The target is bacterial signal peptidase I, the membrane enzyme that cleaves signal peptides from exported proteins. The site considered here spans its N-terminal loop and helix and a neighbouring surface of strands and loops.

Target sequence: MAESLNHKSEKPSPPPVPQENPWLEAVKTIVTAGILAFGIRTFVAEARYIPSSSMEPTLQINDRLIIEKVSYHFHKPERGDIVVFSPTAALKAQNFHDAFIKRVIGLPGDKVEVKNGLVYVNGKVLAENYIAEEPNYAFGPVTVPPDQYLVLGDNRNNSYDSHAWGFVPRENLIGRAVVRFWPFNRLGGLDNPDAATNRN

Starting design, an 88-residue minibinder: KKEQKLIFIFEFLIFAFIGAIITLIFDSLLDKLEEEEEELEREGGSEEERREVRRKKRIVKKDKRLHFIIYGVLFDLFSPDDLDDDDR

Co-folded model of the target and the binder:
């Protein structure tokens, strides 16, 4: 009968191979990456590309941006922010289903008026260094309701924005545009805290 | 608009190609370490030598997994969605 219970193997036997299932490890990796990607896109940041001219000259068609979603969970939007928002009820009624990108001009409680090619916020001319042409329309005066925002495109005369369809509720705001990452020759930040500051 | 989609597809292919190259580099390192481990077992290498090779393998496997996760997350982050064309 065999007496060699595990005795004196002369030839090197393969050691017992630790069982790592390569498919299980690949699945774990894919699931982990998917969860992280979903979490980041949902709570932290996402990319968008620009399909229209409504934010020229600040944003050009086919620019790609990072939209930051974190700060609006902790503080309110500021005047001059470039925001992405889901369509309002008025916009949905017109068959708009995709998010919009515009600049915040009116904060809750602001009295906003566009006249004589200038934007007035609370009776003061808004210094606007990001537009190429003055608005050729009149709008307001209106007072921005609580928890709502008035937004305009930087391309004032070619933008479908609040002067046509009204205010954006806070709950529709998705995030703030912070950086253009493409095209590479126009790489740069979009965060300009002085862009929409009232000036005397 | 179709031109922008075509550019995204081309960029995806470049990202996939670079990712595959980096993965192959990790796999080559793992293959070398597996050969080294097998050689040590055949030739009776010291316990310390075998432990060191197993340690290196664990590190490379972990780094490969981290690379794959980071690369996938970055690809998703830079894959832009559409905004509404309010010129229509």
């Amino acid at each position: 009968m065999a007496e060699s219970l595990n005795h004196k193997s002369e030839k090197p036997s393969p050691p017992p191979v630790p069982q790592e299932n390569p498919w299980l490890e690949a699945v774990k990796t894919i699931v982990t990456a998917g969860i992280l990607a979903f979490g980041i896109r949902t709570f932290v940041a996402e990319a968008r590309y620009i399909p229209s001219s409504s934010m020229e000259p600040t944003l050009q068609i086919n620019d790609r941006l990072i939209i930051e979603k974190v700060s609006y969970h902790f503080h309110k939007p500021e005047r001059g922010d470039i925001v992405v928002f889901s369509p309002t009820a008025a916009l949905k009624a017109q068959n708009f289903h995709d998010a919009f990108i515009k600049r915040v001009i009116g904060l809750p409680g602001d009295k906003v008026e566009v006249k004589n090619g200038l934007v007035y916020v609370n009776g003061k001319v808004l210094a606007e260094n990001y537009i190429a042409e003055e608005p050729n329309y009149a709008f307001g005066p209106v007072t921005v309701p609580p928890d709502q925002y008035l937004v305009l495109g930087d391309n004032r005369n070619n933008s479908y924005d609040s002067h046509a369809w009204g205010f954006v509720p806070r709950e529709n705001l998705i995030g703030r545009a912070v950086v253009r990452f493409w095209p590479f020759n126009r790489l740069g930040g979009l965060d300009n805290p002085d862009a929409a500051t009232n000036r005397n | 608009k179709k031109e922008q989609k075509l550019i995204f597809i081309f960029e995806f292919l470049i990202f996939a190609f670079i990712g595959a190259i980096i993965t192959l580099i990790f796999d080559s390192l793992l293959d070398k370490l597996e050969e080294e481990e097998e050689e040590l077992e055949r030739e009776g290498g010291s316990e310390e030598e075998r432990r060191e090779v197993r340690r290196k393998k664990r590190i490379v496997k972990k780094d490969k997994r981290l690379h794959f996760i980071i690369y996938g997350v970055l690809f998703d982050l830079f894959s832009p969605d559409d905004l509404d064309d309010d010129d229509r």

Structures and effects on binding all come from prediction and should be read as plausible estimates, not measurements. Initially, the binder's first helix touches target Y49 and R64, its second follows the target helix from E25 to R41, and its acidic tail runs past target Y49 toward S52 and K102.

If R51Y+D84E goes ahead, the best design so far is predicted to be outperformed. In the tail, E84 keeps the aspartate's contacts with target F96, D98, A99 and F100 and adds a hydrogen bond to the D98 backbone, perhaps through its longer reach. Binder position 51, in the second helix, makes no steady contact before or after. Both mutations are carried forward, with their contributions unresolved.

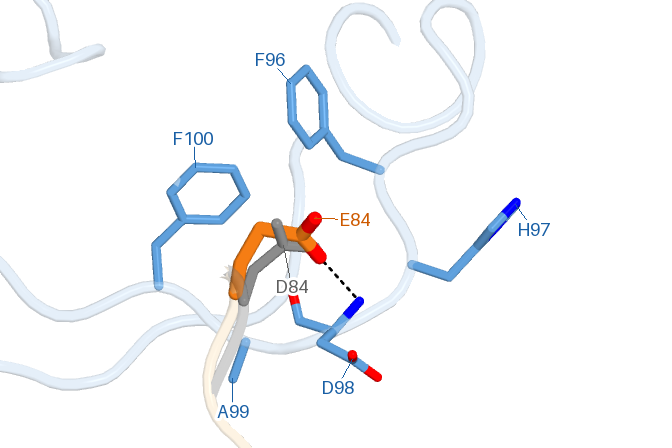
D84E beside target F96, D98, A99 and F100, with the old side chain gray, the new one orange and target residues blue. Each close-up shows one of several predicted models, with close polar atoms joined by dashes; the discussion ignores those that don't recur across predictions.

The E84A+D87N variant is dropped, as it is expected to bind worse. It cannot be placed reliably on the target. Alanine removes most of the side chain that lay against target F96 and F100, while asparagine removes the charge beside target S52 and S53. Either could contribute.

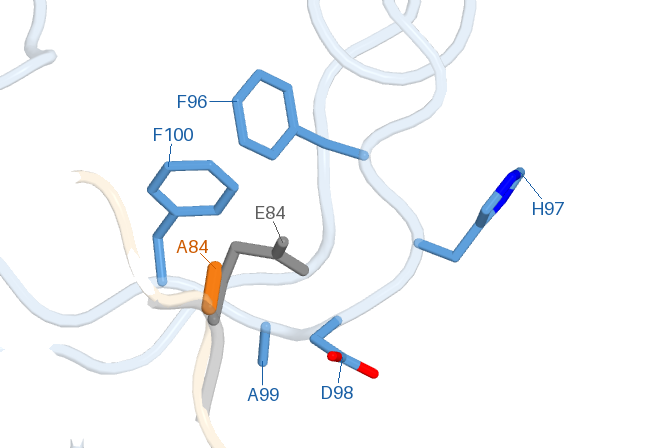
E84A beside target F96, D98, A99 and F100.

The D87Q variant is modelled as neither stronger nor weaker than the best design so far, and is not retained. Glutamine preserves the hydrogen bonds to target S53 and adds one to the target N158 backbone, suggesting that this tail position needs no charge.

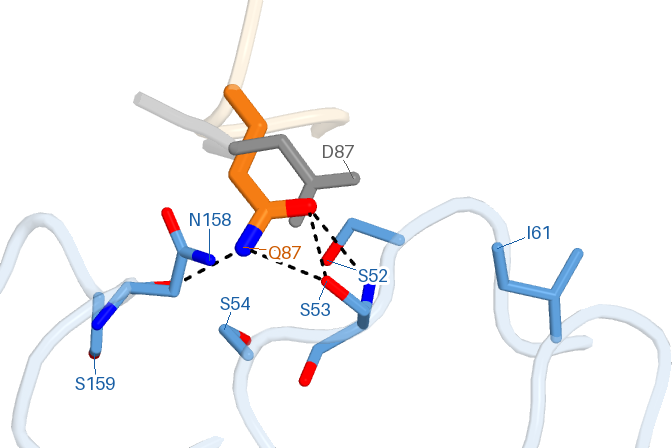
D87Q near target S52, S53 and N158.

In the presence of K61H+D86Y, predicted binding appears diminished, and the binding geometry is uncertain. Helical K61 only grazed target E20, whereas D86 formed a salt bridge with target K102 and hydrogen bonds to S52 and S54. A bulky, neutral ring probably suits this polar site poorly, although the mutations are not separated.

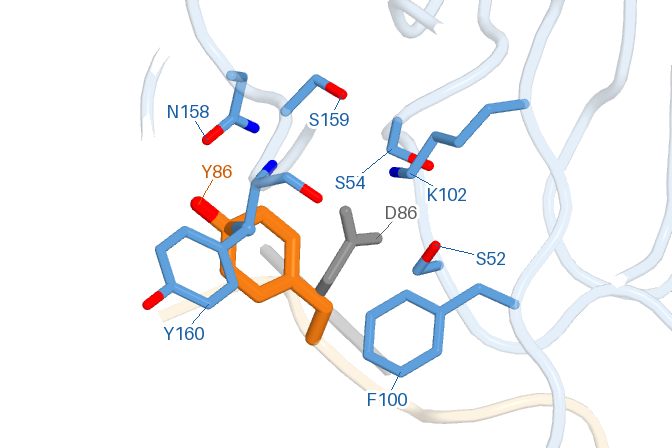
D86Y among target S52, S54, K102 and Y160.

With L83D+R88Q, computed binding weakens, and no dependable arrangement emerges. Binder L83 sat among target P51, V84, A99 and I101, while the terminal R88 scarcely reached target N158. The cost of putting a carboxylate in a hydrophobic pocket is the likelier cause.

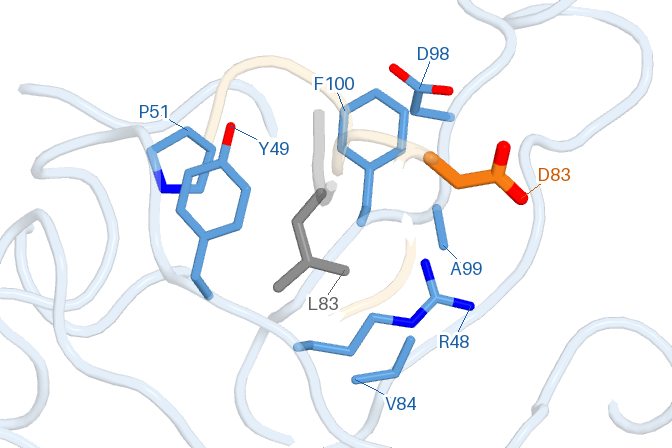
L83D, laid onto the earlier design's pose, near target P51, V84 and A99.

For V73A+D85F, the predicted verdict is a loss. Alanine shortens a helical side chain that rested on target L36, and phenylalanine adds bulk where the tail met target P51. The complex is too uncertain to show which matters.

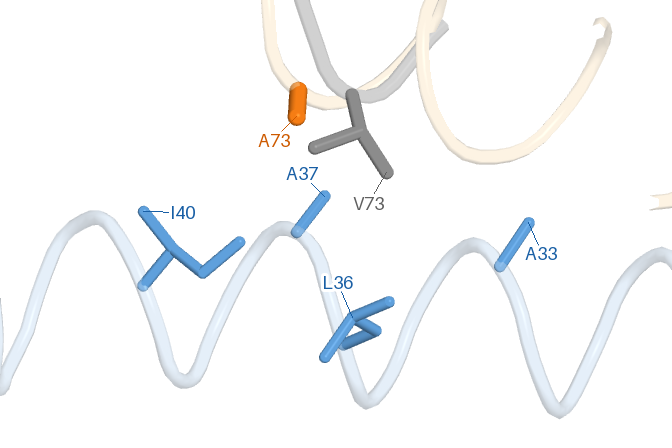
V73A facing target A33, L36 and A37.

If G72V is introduced, the best design so far is predicted to be surpassed by a wide margin. Glycine made no lasting contact from the second helix, whereas valine packs against target A33. It plausibly fills a gap between the helices and may also stiffen the binder. G72V is carried forward.

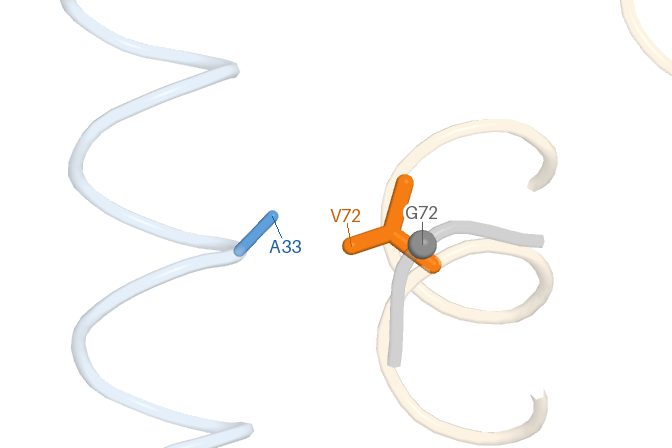
G72V opposite target A33.

The F8Y+F68M variant is set aside, with binding expected to be worse. In the first helix, tyrosine only brushes target Y49 and R64, where phenylalanine packed. In the second, methionine loses target I30 and hardly meets T29. Looser packing at either position could be responsible.

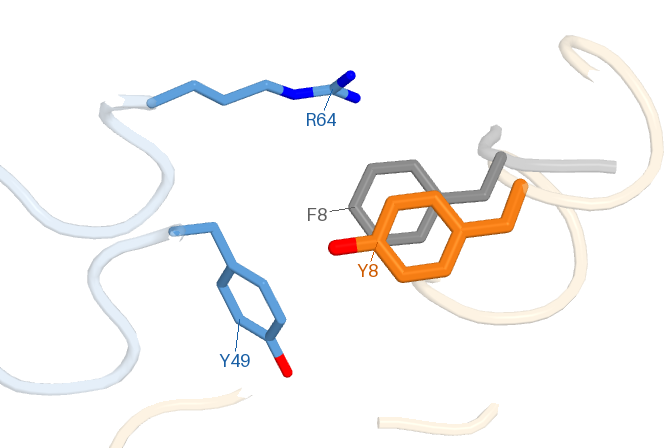
F8Y beside target Y49 and R64.

Built from the best design so far, R58L+D82E is the stronger binder in prediction. Helical R58 had no steady partner, but leucine lies against target V17, P18 and E20, and binder Y51 now meets target P14 and V17. In the tail, E82 keeps its hydrogen bonds to target R48 and Y49, gains P51 and no longer lies close to the like-charged D98. Added nonpolar contact and reduced repulsion may both help, and both mutations are kept.

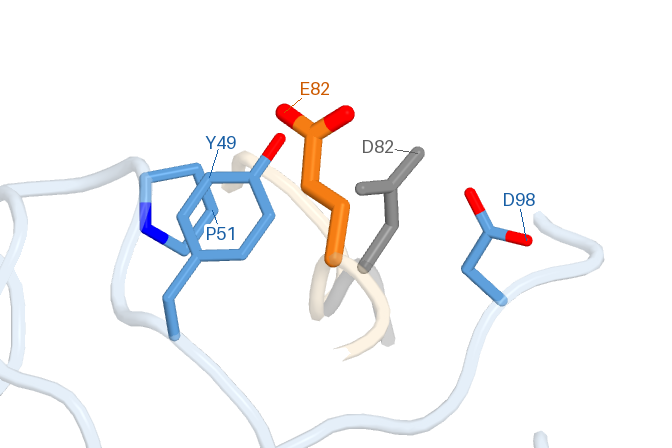
D82E near target Y49, P51 and D98.

In the presence of E11Y, modelled binding appears reduced. The first helix loses its salt bridge to target R64, tyrosine finds no stable partner, and binder F8 loses its packing on target Y49 and R64. The charge pair seems to hold this helix in place.

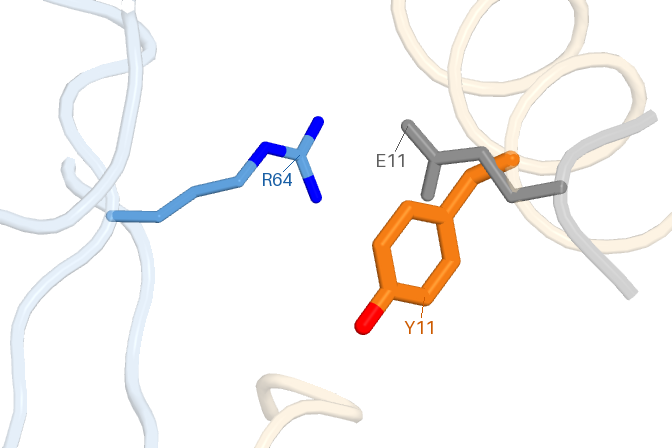
E11Y beside target R64.

With R54H+F68N, predicted binding weakens. In the second helix, histidine keeps target V17 and adds P14, but binder Y51 and L58 both lose V17. The small, polar N68 retains little of phenylalanine's contact with target T29. Either disturbance could outweigh the new contact.

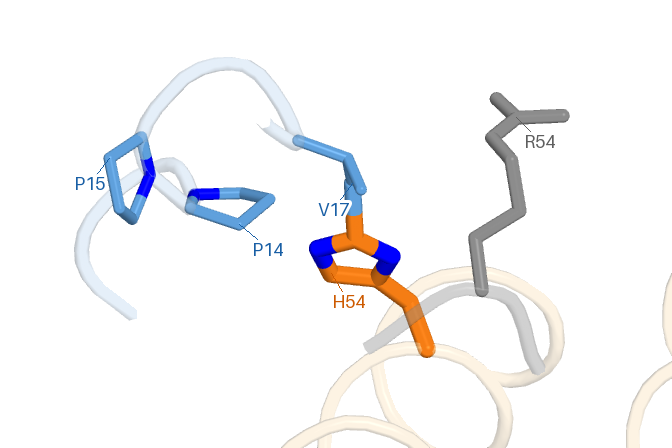
R54H near target P14, P15 and V17.

For D81E+D87N, the computed verdict is neutral, and neither is adopted. In the tail, E81 keeps the salt bridge to target R41 and the backbone bonds to A47 and Y49, though not the packing on R48. N87 gives up its bonds to target S53, which suggests they are dispensable.

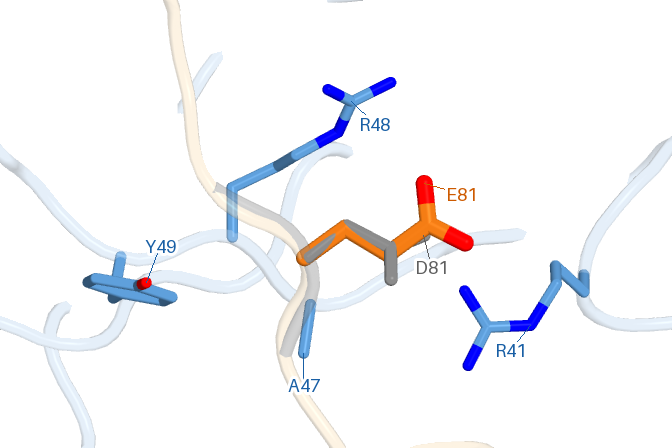
D81E among target R41, A47, R48 and Y49.

If L77H+L83Y is applied, the best design so far is predicted to remain by far the better binder. At the end of the second helix, histidine trades target A45 for I40 and E46. Y83 stays in the leucine's pocket but loses the backbone bond to target Y49. Binder F78, P80 and D81 each lose a contact too, so one or both mutations may dislodge this stretch.

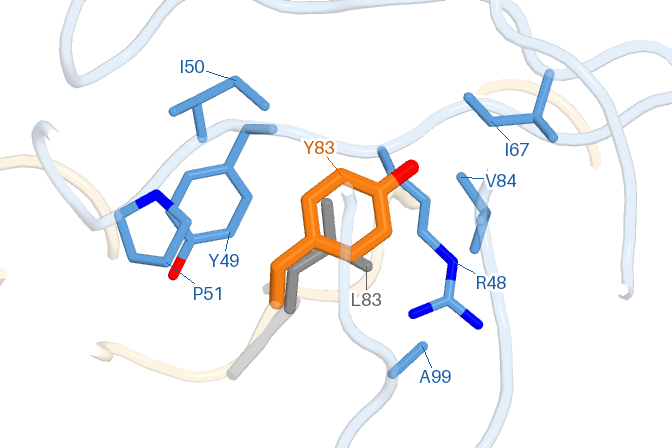
L83Y among target Y49, I50, P51, V84 and A99.

The R55L+D76S variant brings no expected gain or loss and is not kept. Binder position 55 remains marginal to target V17. Serine keeps the backbone bond to target R41 but loses the salt bridge and the packing on A37. New contacts, including a salt bridge from binder K62 to target E20, may compensate.

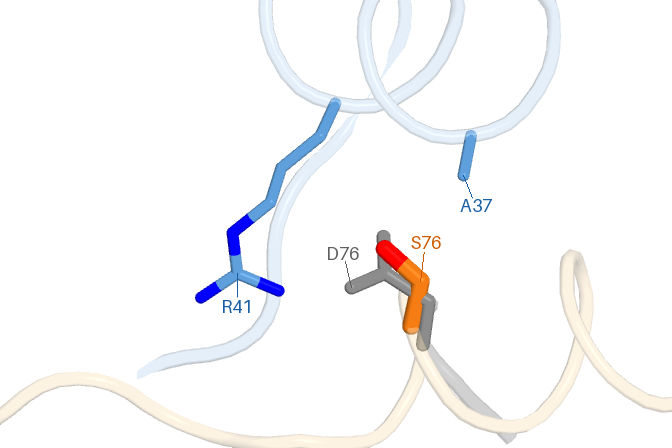
D76S beside target A37 and R41.

The E84F+D87N variant is modelled as about equal to the best design so far, which stays unchanged. Phenylalanine keeps target F96, F100 and the A99 backbone bond, and exchanges the H97 and D98 contacts for Y160. N87 still bonds to target S53. Since D87N has now appeared in two neutral variants, E84A is the likelier cause of the earlier predicted loss.

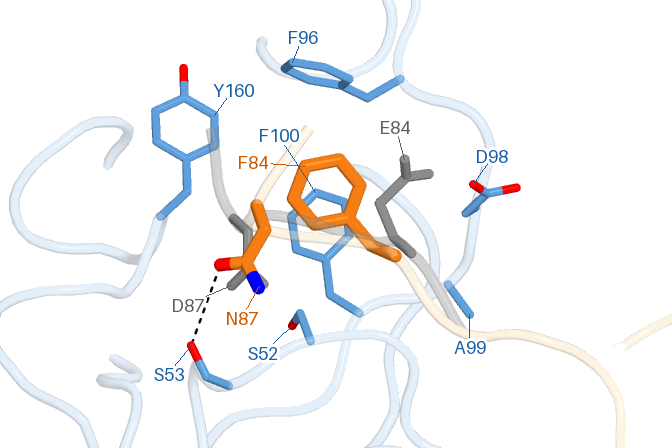
E84F+D87N near target S52, S53, F96, F100 and Y160.

In the presence of L77H+P80S, predicted binding appears greatly diminished, with no trustworthy placement on the target. Binder L77 rested on target A45, and P80 on A47, R48, Y49 and R64. Serine may loosen the start of the tail, but L77H is common to both large losses and is equally suspect.

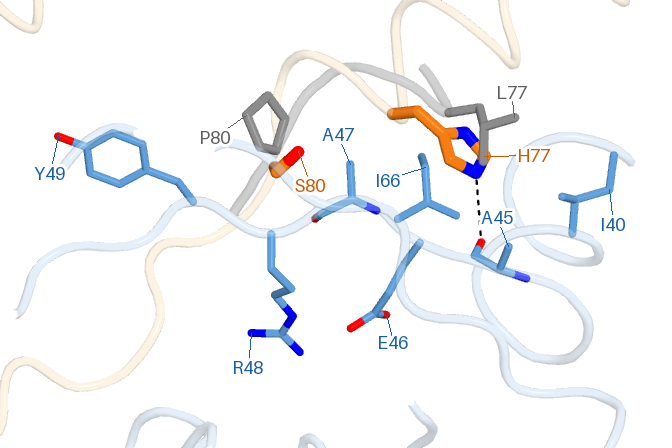
P80S+L77H near target A45, A47, R48, Y49 and R64.

The best design overall carries R51Y+R58L+G72V+D82E+D84E. It is predicted to bind far better than the starting design, with a confidently modelled interface.

Final sequence: KKEQKLIFIFEFLIFAFIGAIITLIFDSLLDKLEEEEEELEREGGSEEERYEVRRKKLIVKKDKRLHFIIYVVLFDLFSPDELEDDDR

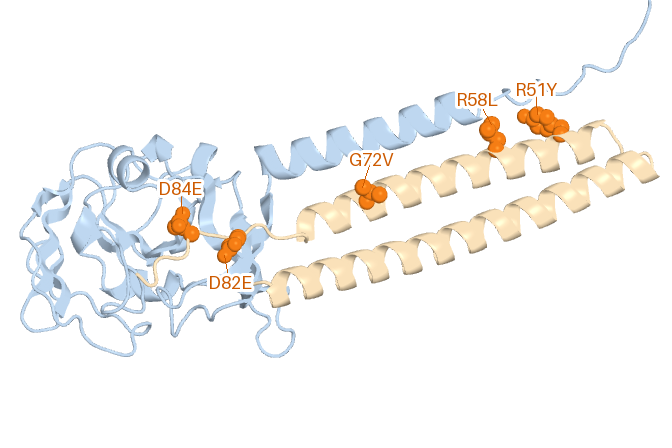
The final complex, with the target pale blue, the binder pale orange and side chains that differ from the start as orange spheres.

The predictions favor a continuous nonpolar face against the target helix, formed by binder F68, I69, V72 and V73, with valine opposite target A33 the clearest single gain. Leucine at binder 58 and tyrosine at 51 appear to extend this face onto the target's proline-rich loop. Acidic residues are favored at binder 11, facing target R64, and probably at 86, facing target K102. Either aspartate or glutamate serves at binder 81, opposite target R41.

The tail pairs its backbone with target A47, Y49 and A99. It appears to want leucine at binder 83 and a sizeable side chain, acidic or aromatic, at 84, while 87 accepts several polar residues. The predictions argue against tyrosine at binder 11. More tentatively, because these mutations came in pairs, they disfavor histidine at 77, charge or extra bulk at 83, alanine at 84, an aromatic at 86, and replacing binder F8, F68 or P80.